The target is an ASCH domain-containing protein from Bacteria candidate phyla.

Target sequence: MIHELKLQPAPFNAITAGTKGIECRLYDEKRQQIQLGDTLIFKRNPELEQTISAEVIGLLRYPTFSALFADFSPQMFGGESVEALEKLIYSFYSKEDEAKFGVLGIRIRLVD

Starting antibody Fv, numbered sequentially along each chain: VH: QITLKESGPTLVKPTQTLTLTCTFSGFSPNLKHKIFSWIRQPPGKALEWLASILNSDAADYNPSLKSRLTVTKDTSKNQVVLTMTNMDPVDTATYYCARTIIDVFYYWGQGTLVTVSS VL: DIQMTQSPSSLSTSVGDRVTITCRASQDINDDLAWYQQKPGKAPKLLIYDATTLQSGVASRFSGSGSGTDFTFTISSLQPEDVATYFCQQSYIQPLTFGQGTKLEIK

A model of the two together, with the target as the first chain:
Amino acid sequence: MIHELKLQPAPFNAITAGTKGIECRLYDEKRQQIQLGDTLIFKRNPELEQTISAEVIGLLRYPTFSALFADFSPQMFGGESVEALEKLIYSFYSKEDEAKFGVLGIRIRLVD
Amino acid sequence: QITLKESGPTLVKPTQTLTLTCTFSGFSPNLKHKIFSWIRQPPGKALEWLASILNSDAADYNPSLKSRLTVTKDTSKNQVVLTMTNMDPVDTATYYCARTIIDVFYYWGQGTLVTVSS
Amino acid sequence: DIQMTQSPSSLSTSVGDRVTITCRASQDINDDLAWYQQKPGKAPKLLIYDATTLQSGVASRFSGSGSGTDFTFTISSLQPEDVATYFCQQSYIQPLTFGQGTKLEIK
């Protein structure tokens, strides 16, 4: 299955550089469609012209973003610290939605 | 500037296999990372998504039709090919190809009417 | 599968009138909604994506609003060239599905 995801420039650049290996999202119905071996295409906001292709090599389910961030180095998410990651992620997602859906960590391997 | 054109038979008999080709021109180079879709519209009815393709190893199909559909892509020819088996009169529709970005159809071909009749 | 239901099925109004067409999804699709215009005998044309974002080259009289399950497409002042069928499409989950369309005519 093919999944296209939008990324902000900083996390997009971190994937290109090979330092970010995990993308995280709410585990909503849309993200529940993602399976091991699926293709992800990351598109760089706001123009959506630059792309990175990746294969899903791991699916990590957590109740909260904080729990996910605690189990890996911040660099795996493209961040400097857990505090910085939390500040950024909660600018996109509410605590109510986090509680409703939970969190998905997507381990990736770049292709092409 | 971007042009898509569907080609193939306009009349098919029941049980036969339909093969349609979408040819692209005016696109920027590197079709390798671009997604294209097939969509059909029966006369007077809603559009129906059939399939989307990135490459031969990465394609998605409408589950209701998956057993009958195959899509392939040849970037060297700027072509995407739809194959649909066991055609039936209910498959009579205009078939479109489209450039797809995040599951939205940005650029459409003119469409080709395929009639399935004895 | 996500069912998309449009209202009304057809609409006849005058040049200069405000036109409103609604689209309802059978479940929450966030803002993952597109609007298309299809003139008779022509391919669909993308007008709006992400519920509210106007595609490049589309006239500013077209707009979209809504999120979740209820979405609205508006033409602020109807022009003669706007005679077409308009339909929504959800881009949230596969299979990708379309509304049945709204036929717009001018009196």
């Amino acid at each position: 299955m093919i999944h296209e995801l939008k990324l902000q420039p900083a996390p997009f650049n971190a994937i290109t550089a090979g330092t970010k290996g995990i993308e995280c999202r709410l585990y909503d119905e849309k993200r529940q469609q993602i399976q091991l071996g699926d293709t992800l295409i990351f598109k760089r906001n706001p123009e959506l012209e630059q792309t990175i292709s990746a294969e899903v090599i791991g699916l990590l389910r957590y109740p909260t973003f904080s729990a996910l961030f605690a189990d890996f180095s911040p660099q795996m998410f493209g961040g400097e610290s857990v505090e910085a990651l939390e500040k950024l992620i909660y600018s996109f997602y509410s605590k109510e939605d986090e509680a409703k859906f939970g969190v998905l960590g997507i381990r990736i391997r770049l292709v092409d | 500037q971007i042009t898509l054109k569907e080609s193939g038979p306009t009349l098919v008999k029941p049980t036969q296999t339909l093969t349609l080709t979408c040819t692209f021109s005016g696109f920027s180079p590197n079709l390798k990372h671009k997604i294209f879709s097939w969509i059909r519209q029966p006369p007077g009815k809603a559009l129906e998504w059939l399939a989307s393709i990135l490459n031969s190893d990465a394609a998605d199909y409408n589950p209701s039709l998956k057993s009958r559909l195959t899509v392939t892509k040849d970037t060297s020819k700027n072509q995407v090919v739809l194959t649909m088996t066991n055609m039936d009169p209910v498959d009579t529709a205009t078939y479109y190809c489209a450039r797809t970005i995040i599951d939205v159809f940005y650029y459409w071909g003119q469409g080709t009417l395929v009639t399935v009749s004895s | 599968d996500i069912q998309m239901t449009q209202s009304p099925s057809s609409l006849s109004t005058s040049v200069g009138d405000r036109v409103t067409i609604t689209c309802r999804a059978s479940q929450d699709i966030n803002d993952d909604l597109a609007w298309y215009q299809q003139k008779p005998g022509k391919a669909p044309k993308l007008l709006i994506y992400d519920a509210t974002t106007l595609q490049s080259g589309v006239a500013s009289r077209f707009s979209g609003s809504g999120s979740g399950t209820d979405f609205t497409f508006t033409i602020s002042s109807l022009q003669p060239e706007d005679v077409a069928t308009y339909f929504c499409q959800q881009s949230y989950i596969q299979p990708l599905t379309f509304g049945q369309g709204t036929k717009l005519e001018i009196k």

All structures and binding effects described here are computed, not measured.

## Step 1: VH Ile102

Replacing VH isoleucine 102 with phenylalanine makes predicted binding far weaker. In CDR-H3, Ile102 lies against target Glu4, Lys6 and Lys43, and its backbone hydrogen bonds to Glu4. The variant has no reliable bound arrangement, which suggests that the larger ring is hard to accommodate in this particular design. The starting Fv remains the template, the best design so far.

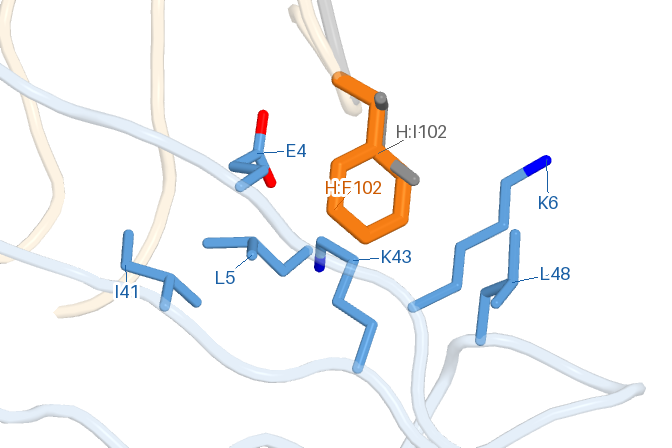
VH isoleucine 102 (gray) to phenylalanine (orange), overlaid on the template pose, with target residues including Glu4, Lys6 and Lys43 in blue. Dashes in these pictures mark polar contacts in a single prediction; the discussion ignores those that don't recur across predictions.

## Step 2: VH Leu54

The change of VH leucine 54 to arginine ranks far worse. This CDR-H2 leucine rests on target Ile2 and Ile41, a nonpolar patch on the strands, whereas the arginine variant cannot be placed with confidence. A charged group is probably a poor partner for these hydrocarbon side chains, and leucine stays.

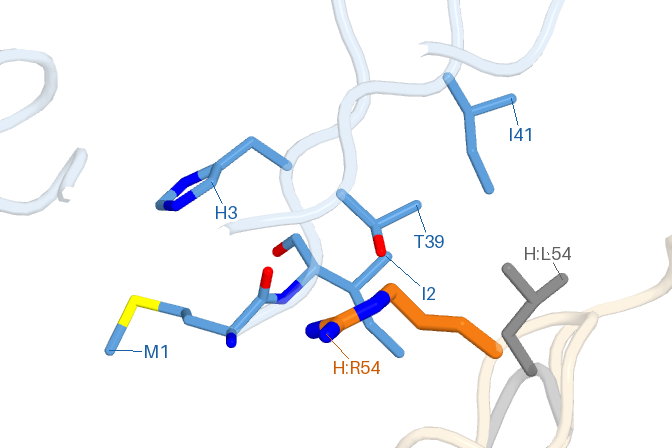
VH leucine 54 to arginine, overlaid on the template pose near target Ile2 and Ile41.

## Step 3: VH Ile35

For VH isoleucine 35 to histidine, the predicted effect is strongly negative. Ile35 of CDR-H1 sits against target Glu4, and with histidine the binding mode becomes uncertain. Although histidine can hydrogen bond to glutamate, this site seems to need aliphatic packing more than a polar partner. The template keeps isoleucine.

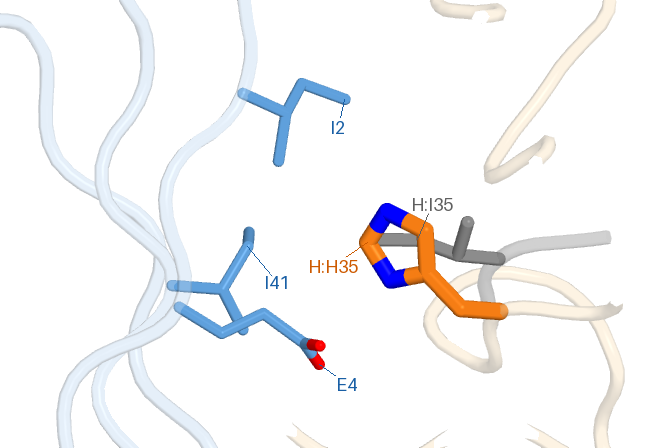
VH isoleucine 35 to histidine, with target Ile2, Glu4 and Ile41.

## Step 4: VH Ala58

Changing VH alanine 58 to lysine improves predicted binding. The CDR-H2 alanine contacts only target Ile2, while the longer lysine brushes Ile2, Gly37 and Thr39. Elsewhere, VL Ile93 gains a contact with target Gln33. The lysine's own contacts are light, so some of the benefit may come from a small shift in how the Fv sits. Lys58 enters the template.

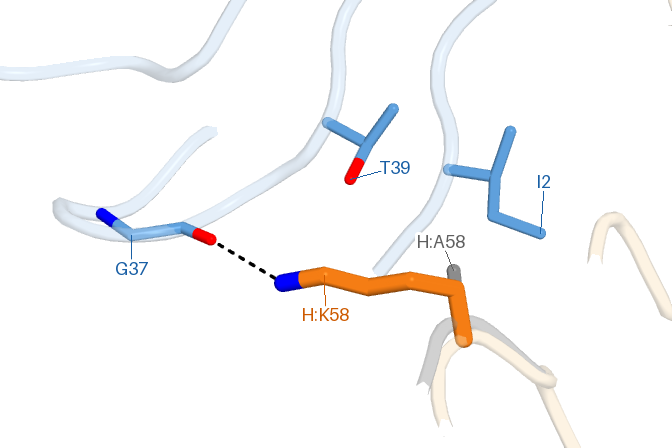
VH alanine 58 to lysine, with target Ile2, Gly37 and Thr39.

## Step 5: VH Lys58

With VH lysine 58 changed to arginine, predicted binding is greatly reduced. Lysine's glancing contacts with target Ile2, Gly37 and Thr39 give way to a poorly defined complex. Positive charge alone is evidently not enough, and the broad guanidinium group may fit less easily than a slender amine. Lysine is retained.

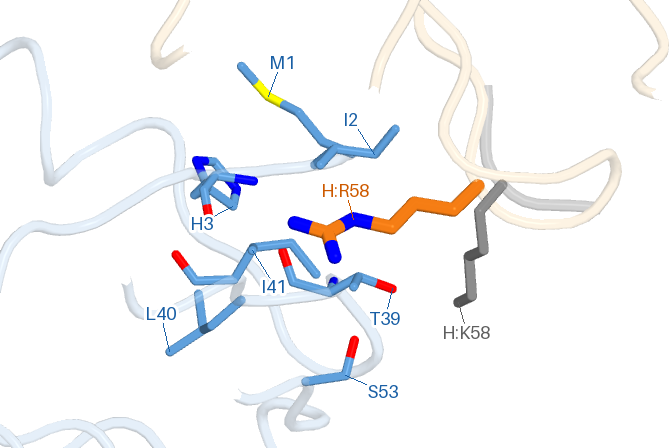
VH lysine 58 to arginine, overlaid on the template pose near target Ile2, Thr39 and Ile41.

## Step 6: VL Gln94

The replacement of VL glutamine 94 by glutamate ranks much worse and is dropped. Gln94 in CDR-L3 leans on target Met1 and hydrogen bonds through its backbone to target Gln33. Glutamate has almost the same shape, yet gives no dependable pose, which points to the cost of bringing a negative charge into this contact.

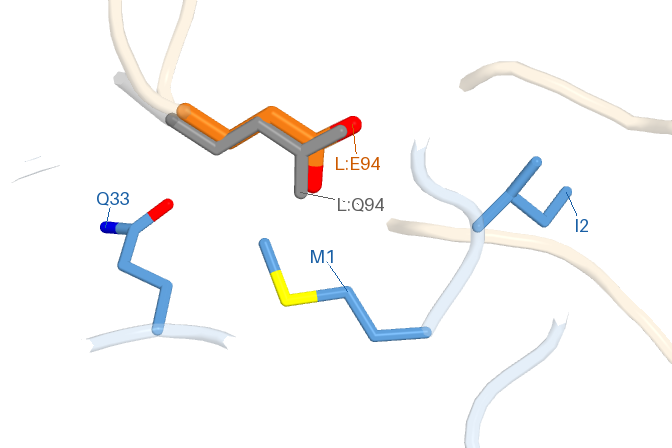
VL glutamine 94 to glutamate, with target Met1, Ile2 and Gln33.

## Step 7: VL Asp50

Taking VL aspartate 50 to glycine leaves predicted binding far weaker. The CDR-L2 aspartate forms a salt bridge with target Lys6. Glycine cannot do so, and the Fv's placement becomes unreliable. The missing charge, a more flexible loop or both could be responsible. Aspartate stays.

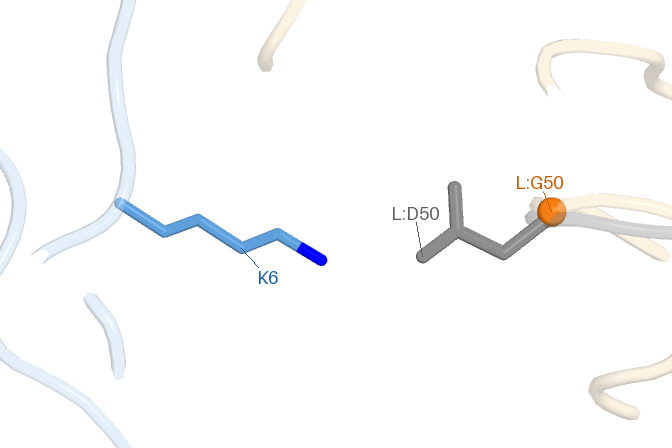
VL aspartate 50 to glycine, with target Lys6.

## Step 8: VL Ile93

VL isoleucine 93 to aspartate has a large negative predicted effect. In the template, this CDR-L3 residue nestles against target Glu29, Lys30 and Gln33; the variant yields no convincing complex. Aspartate might pair with Lys30, but it offers less nonpolar surface and could repel Glu29. Isoleucine is kept, a reminder that charged target residues also have carbon stems to pack against.

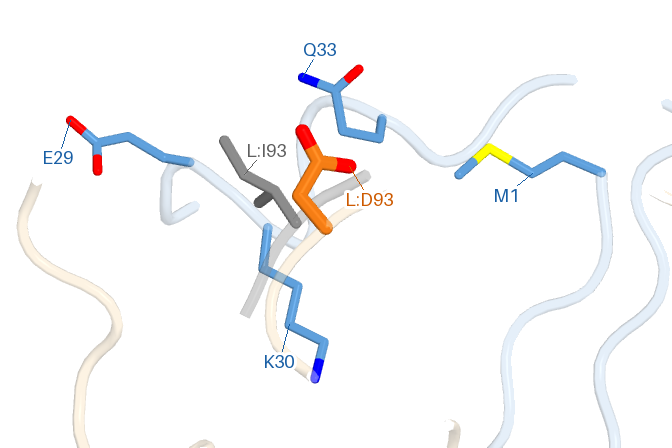
VL isoleucine 93 to aspartate, with target Glu29, Lys30 and Gln33.

## Step 9: VH Lys58

The variant with VH lysine 58 changed to histidine ranks far worse. No clear binding mode replaces the one in which lysine grazes target Ile2, Gly37 and Thr39. A shorter, mostly neutral ring plausibly lacks the reach and flexibility of lysine, which remains in the template.

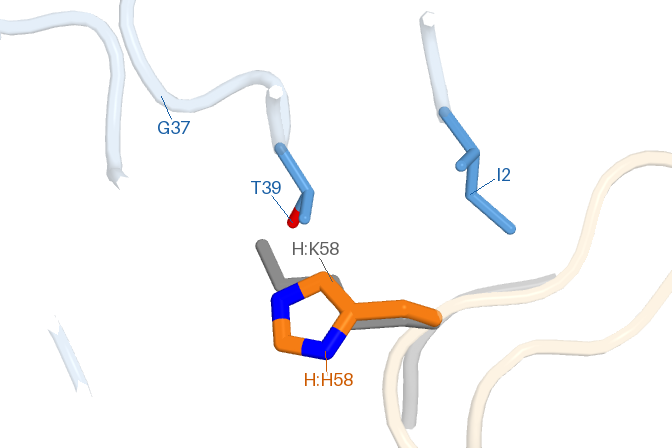
VH lysine 58 to histidine, with target Ile2, Gly37 and Thr39.

## Step 10: VH Ile102

On the current template, VH isoleucine 102 to phenylalanine gives stronger predicted binding. Phenylalanine keeps the backbone hydrogen bond to target Glu4 and the contacts with Glu4, Lys6 and Lys43, and it also reaches Leu5. VH Ile35 gains a contact with target Ile41, while VH Ile101 leaves target Lys43 and the salt bridge from VL Asp50 to target Lys6 disappears. Broader coverage of the strand may outweigh these losses.

The same replacement ranks far worse in step 1, and the two backgrounds differ only at VH position 58. Its predicted benefit thus depends on Lys58, although the contacts do not show why. Phe102 is carried forward.

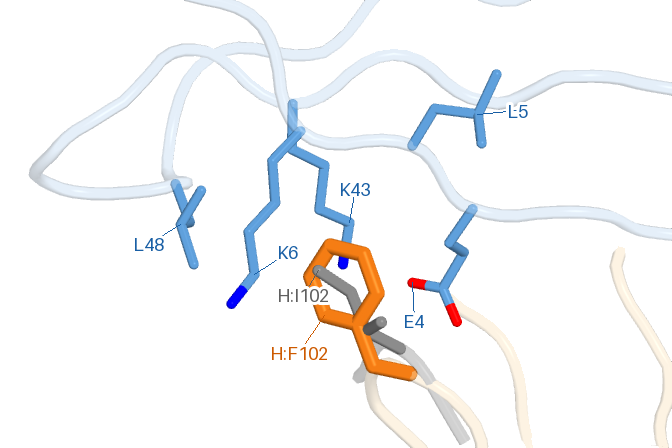
VH isoleucine 102 to phenylalanine, with target Glu4, Leu5, Lys6 and Lys43.

## Step 11: VH Asp57

When VH aspartate 57 changes to glycine, the predicted effect is positive. Neither residue at this CDR-H2 position makes a lasting contact with the target. However, VH His33 in CDR-H1 now meets target Ile41 and Thr51 and hydrogen bonds to Thr51, while VH Ile35 loses its contact with Ile41. The gain appears indirect: a freer backbone or the removal of a charge may let neighboring loops settle differently. Gly57 joins the template.

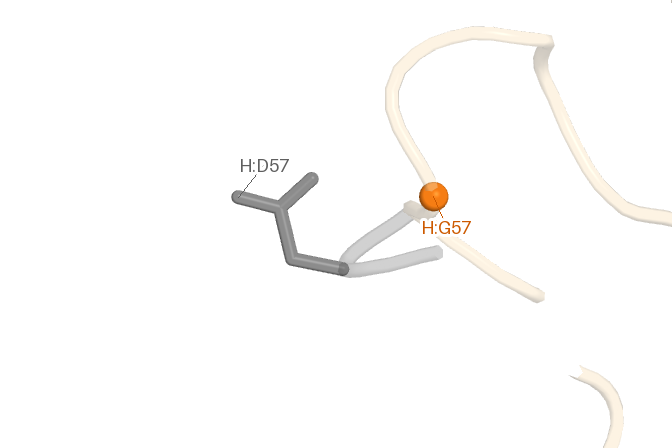
VH aspartate 57 to glycine, with no target residue near enough to be drawn.

## Step 12: VH Asn30

After the change of VH asparagine 30 to threonine, predicted binding is essentially unchanged. Neither side chain steadily engages the target from this part of CDR-H1, which is consistent with a neutral exchange of small polar groups. The template keeps asparagine.

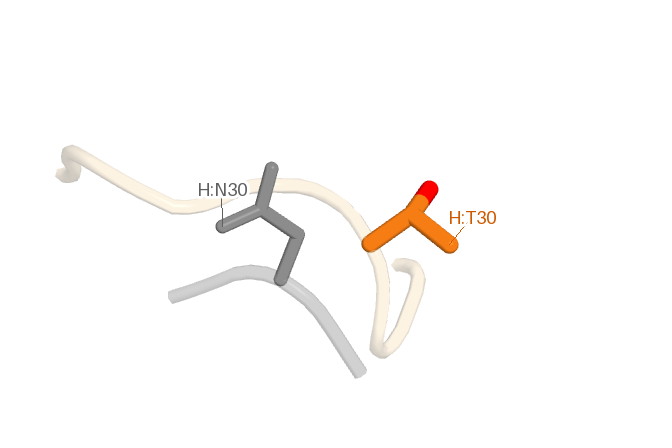
VH asparagine 30 to threonine, with no target residue close enough to show.

## Step 13: VH Asp60

Replacing VH aspartate 60 with threonine sharply reduces predicted binding. Asp60 of CDR-H2 lies against target Met1 and Ile2 and hydrogen bonds to the Ile2 backbone. With threonine, the complex is no longer well defined. Its hydroxyl probably cannot reproduce the reach and geometry of the carboxylate, and aspartate is retained.

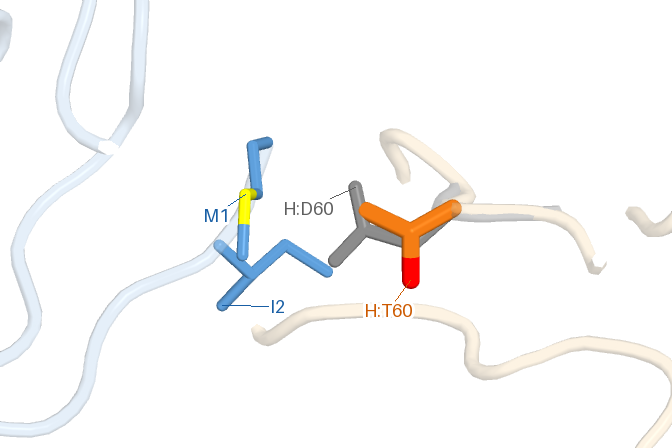
VH aspartate 60 to threonine, overlaid on the template pose near target Met1 and Ile2.

## Step 14: VH Phe102

VH phenylalanine 102 to tyrosine ranks far worse. Tyrosine preserves the backbone hydrogen bond to target Glu4 and still touches Glu4, Lys6 and Lys43, but loses Leu5. So small a difference hardly explains the size of the drop; the added hydroxyl may displace the ring or shed water without finding a partner. Phenylalanine stays.

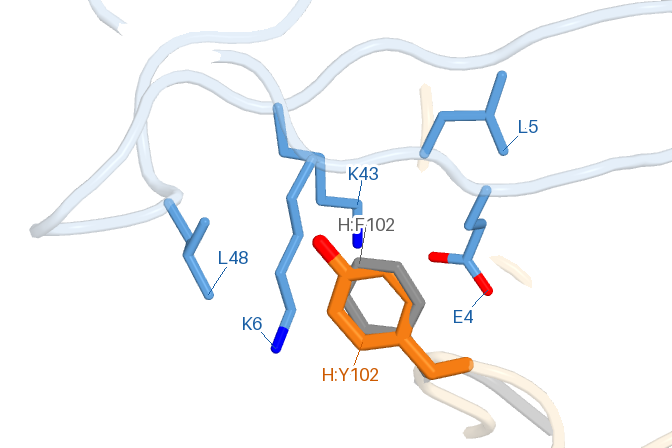
VH phenylalanine 102 to tyrosine, with target Glu4, Leu5, Lys6 and Lys43.

## Step 15: VH Ile35

With VH isoleucine 35 changed to asparagine, predicted binding is much weaker. Isoleucine rests against target Glu4, whereas the variant finds no trustworthy position on the target. Together with the histidine result, this suggests a need for nonpolar bulk here, and the replacement is set aside.

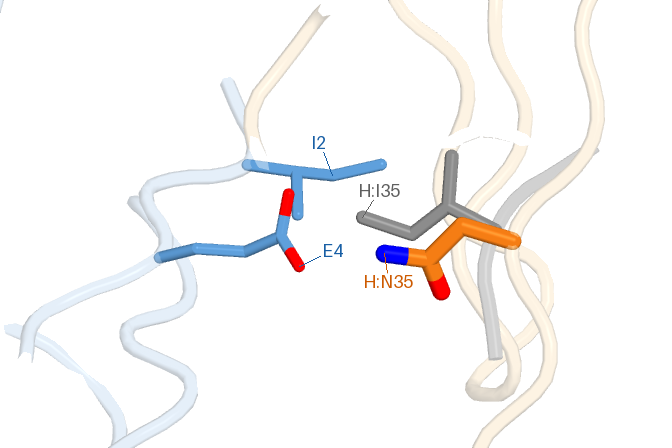
VH isoleucine 35 to asparagine, overlaid on the template pose near target Ile2 and Glu4.

## Step 16: VL Tyr92

The predicted effect of VL tyrosine 92 to arginine is strongly negative. This CDR-L3 tyrosine covers target Glu29 and Lys30 and hydrogen bonds to the Lys30 backbone. Arginine leaves the bound arrangement in doubt, despite the acidic residues nearby. Loss of the ring's packing and repulsion from Lys30 are both plausible causes. Tyrosine remains.

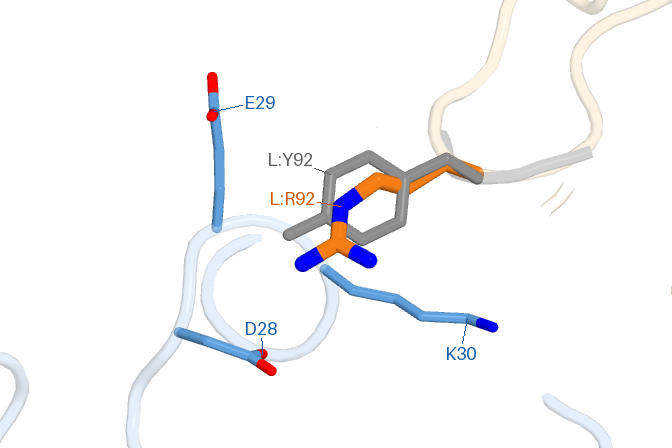
VL tyrosine 92 to arginine, overlaid on the template pose near target Asp28, Glu29 and Lys30.

## Step 17: VH Phe102

Changing VH phenylalanine 102 to asparagine greatly reduces predicted binding. The ring spans target Glu4, Leu5, Lys6 and Lys43, and the variant has no secure placement. Asparagine could in principle keep the backbone hydrogen bond, so the loss of nonpolar surface is the likelier cause. The template is unchanged.

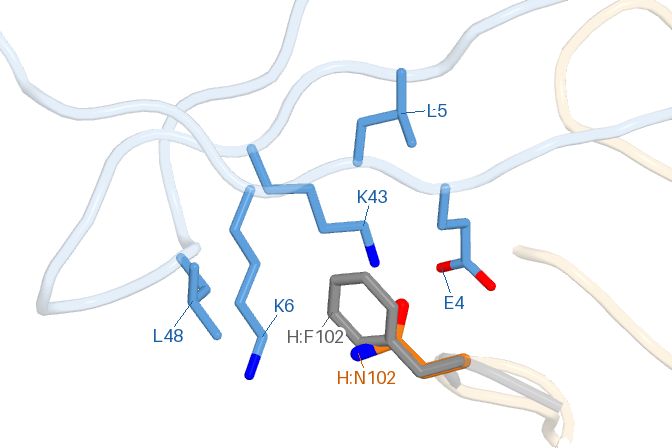
VH phenylalanine 102 to asparagine, with target Glu4, Leu5, Lys6 and Lys43.

## The resulting design

The best design carries three VH replacements: alanine 58 to lysine, isoleucine 102 to phenylalanine and aspartate 57 to glycine. It ranks far better than the starting Fv, and its interface is predicted with confidence.

Final sequence: VH: QITLKESGPTLVKPTQTLTLTCTFSGFSPNLKHKIFSWIRQPPGKALEWLASILNSGKADYNPSLKSRLTVTKDTSKNQVVLTMTNMDPVDTATYYCARTIFDVFYYWGQGTLVTVSS VL: DIQMTQSPSSLSTSVGDRVTITCRASQDINDDLAWYQQKPGKAPKLLIYDATTLQSGVASRFSGSGSGTDFTFTISSLQPEDVATYFCQQSYIQPLTFGQGTKLEIK

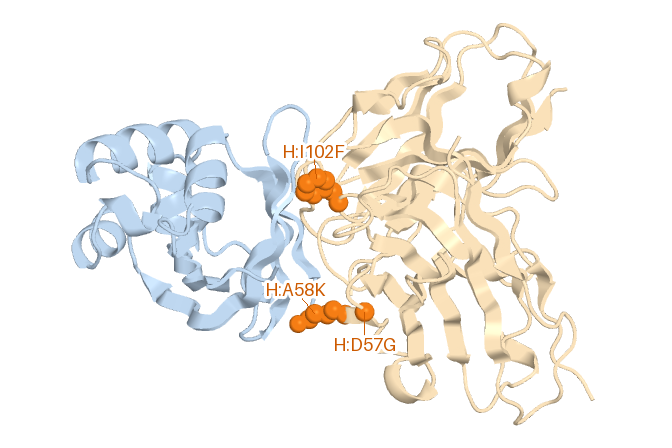
The final complex, with the target in pale blue, the Fv in pale orange and the side chains that differ from the start as orange spheres.

## What the predictions favor

Along the target's strands, the predictions favor nonpolar VH side chains: Leu54 against target Ile2 and Ile41, Ile35 against Glu4, and Phe102 across Glu4, Leu5, Lys6 and Lys43. Hydrogen bonds accompany this packing, from VH Asp60 to the target Ile2 backbone and from VH His33 to target Thr51. Lysine is the preferred residue among those tried at VH 58, where in the final model it contacts target Met1 and Thr39 and hydrogen bonds to the Gly37 backbone. VH Phe102 is favored alongside this lysine but not alongside alanine, and glycine at VH 57 seems to help indirectly.

Around the target's Glu29 to Gln33 segment, the predictions favor an aromatic VL Tyr92, an aliphatic VL Ile93 and a neutral VL Gln94. VL Gln27 hydrogen bonds to target Glu29 and VL Asp32 pairs with target Lys30, though neither is varied here. Aspartate ranks above glycine at VL 50 where tested, even though its salt bridge is absent from the final model.

The changes to avoid, on these predictions, are polar or charged groups at the packing positions, loss of the carboxylate at VH 60, and exchanges trusted merely because they look conservative. Arginine for VH Lys58, tyrosine for VH Phe102 and glutamate for VL Gln94 all rank far worse.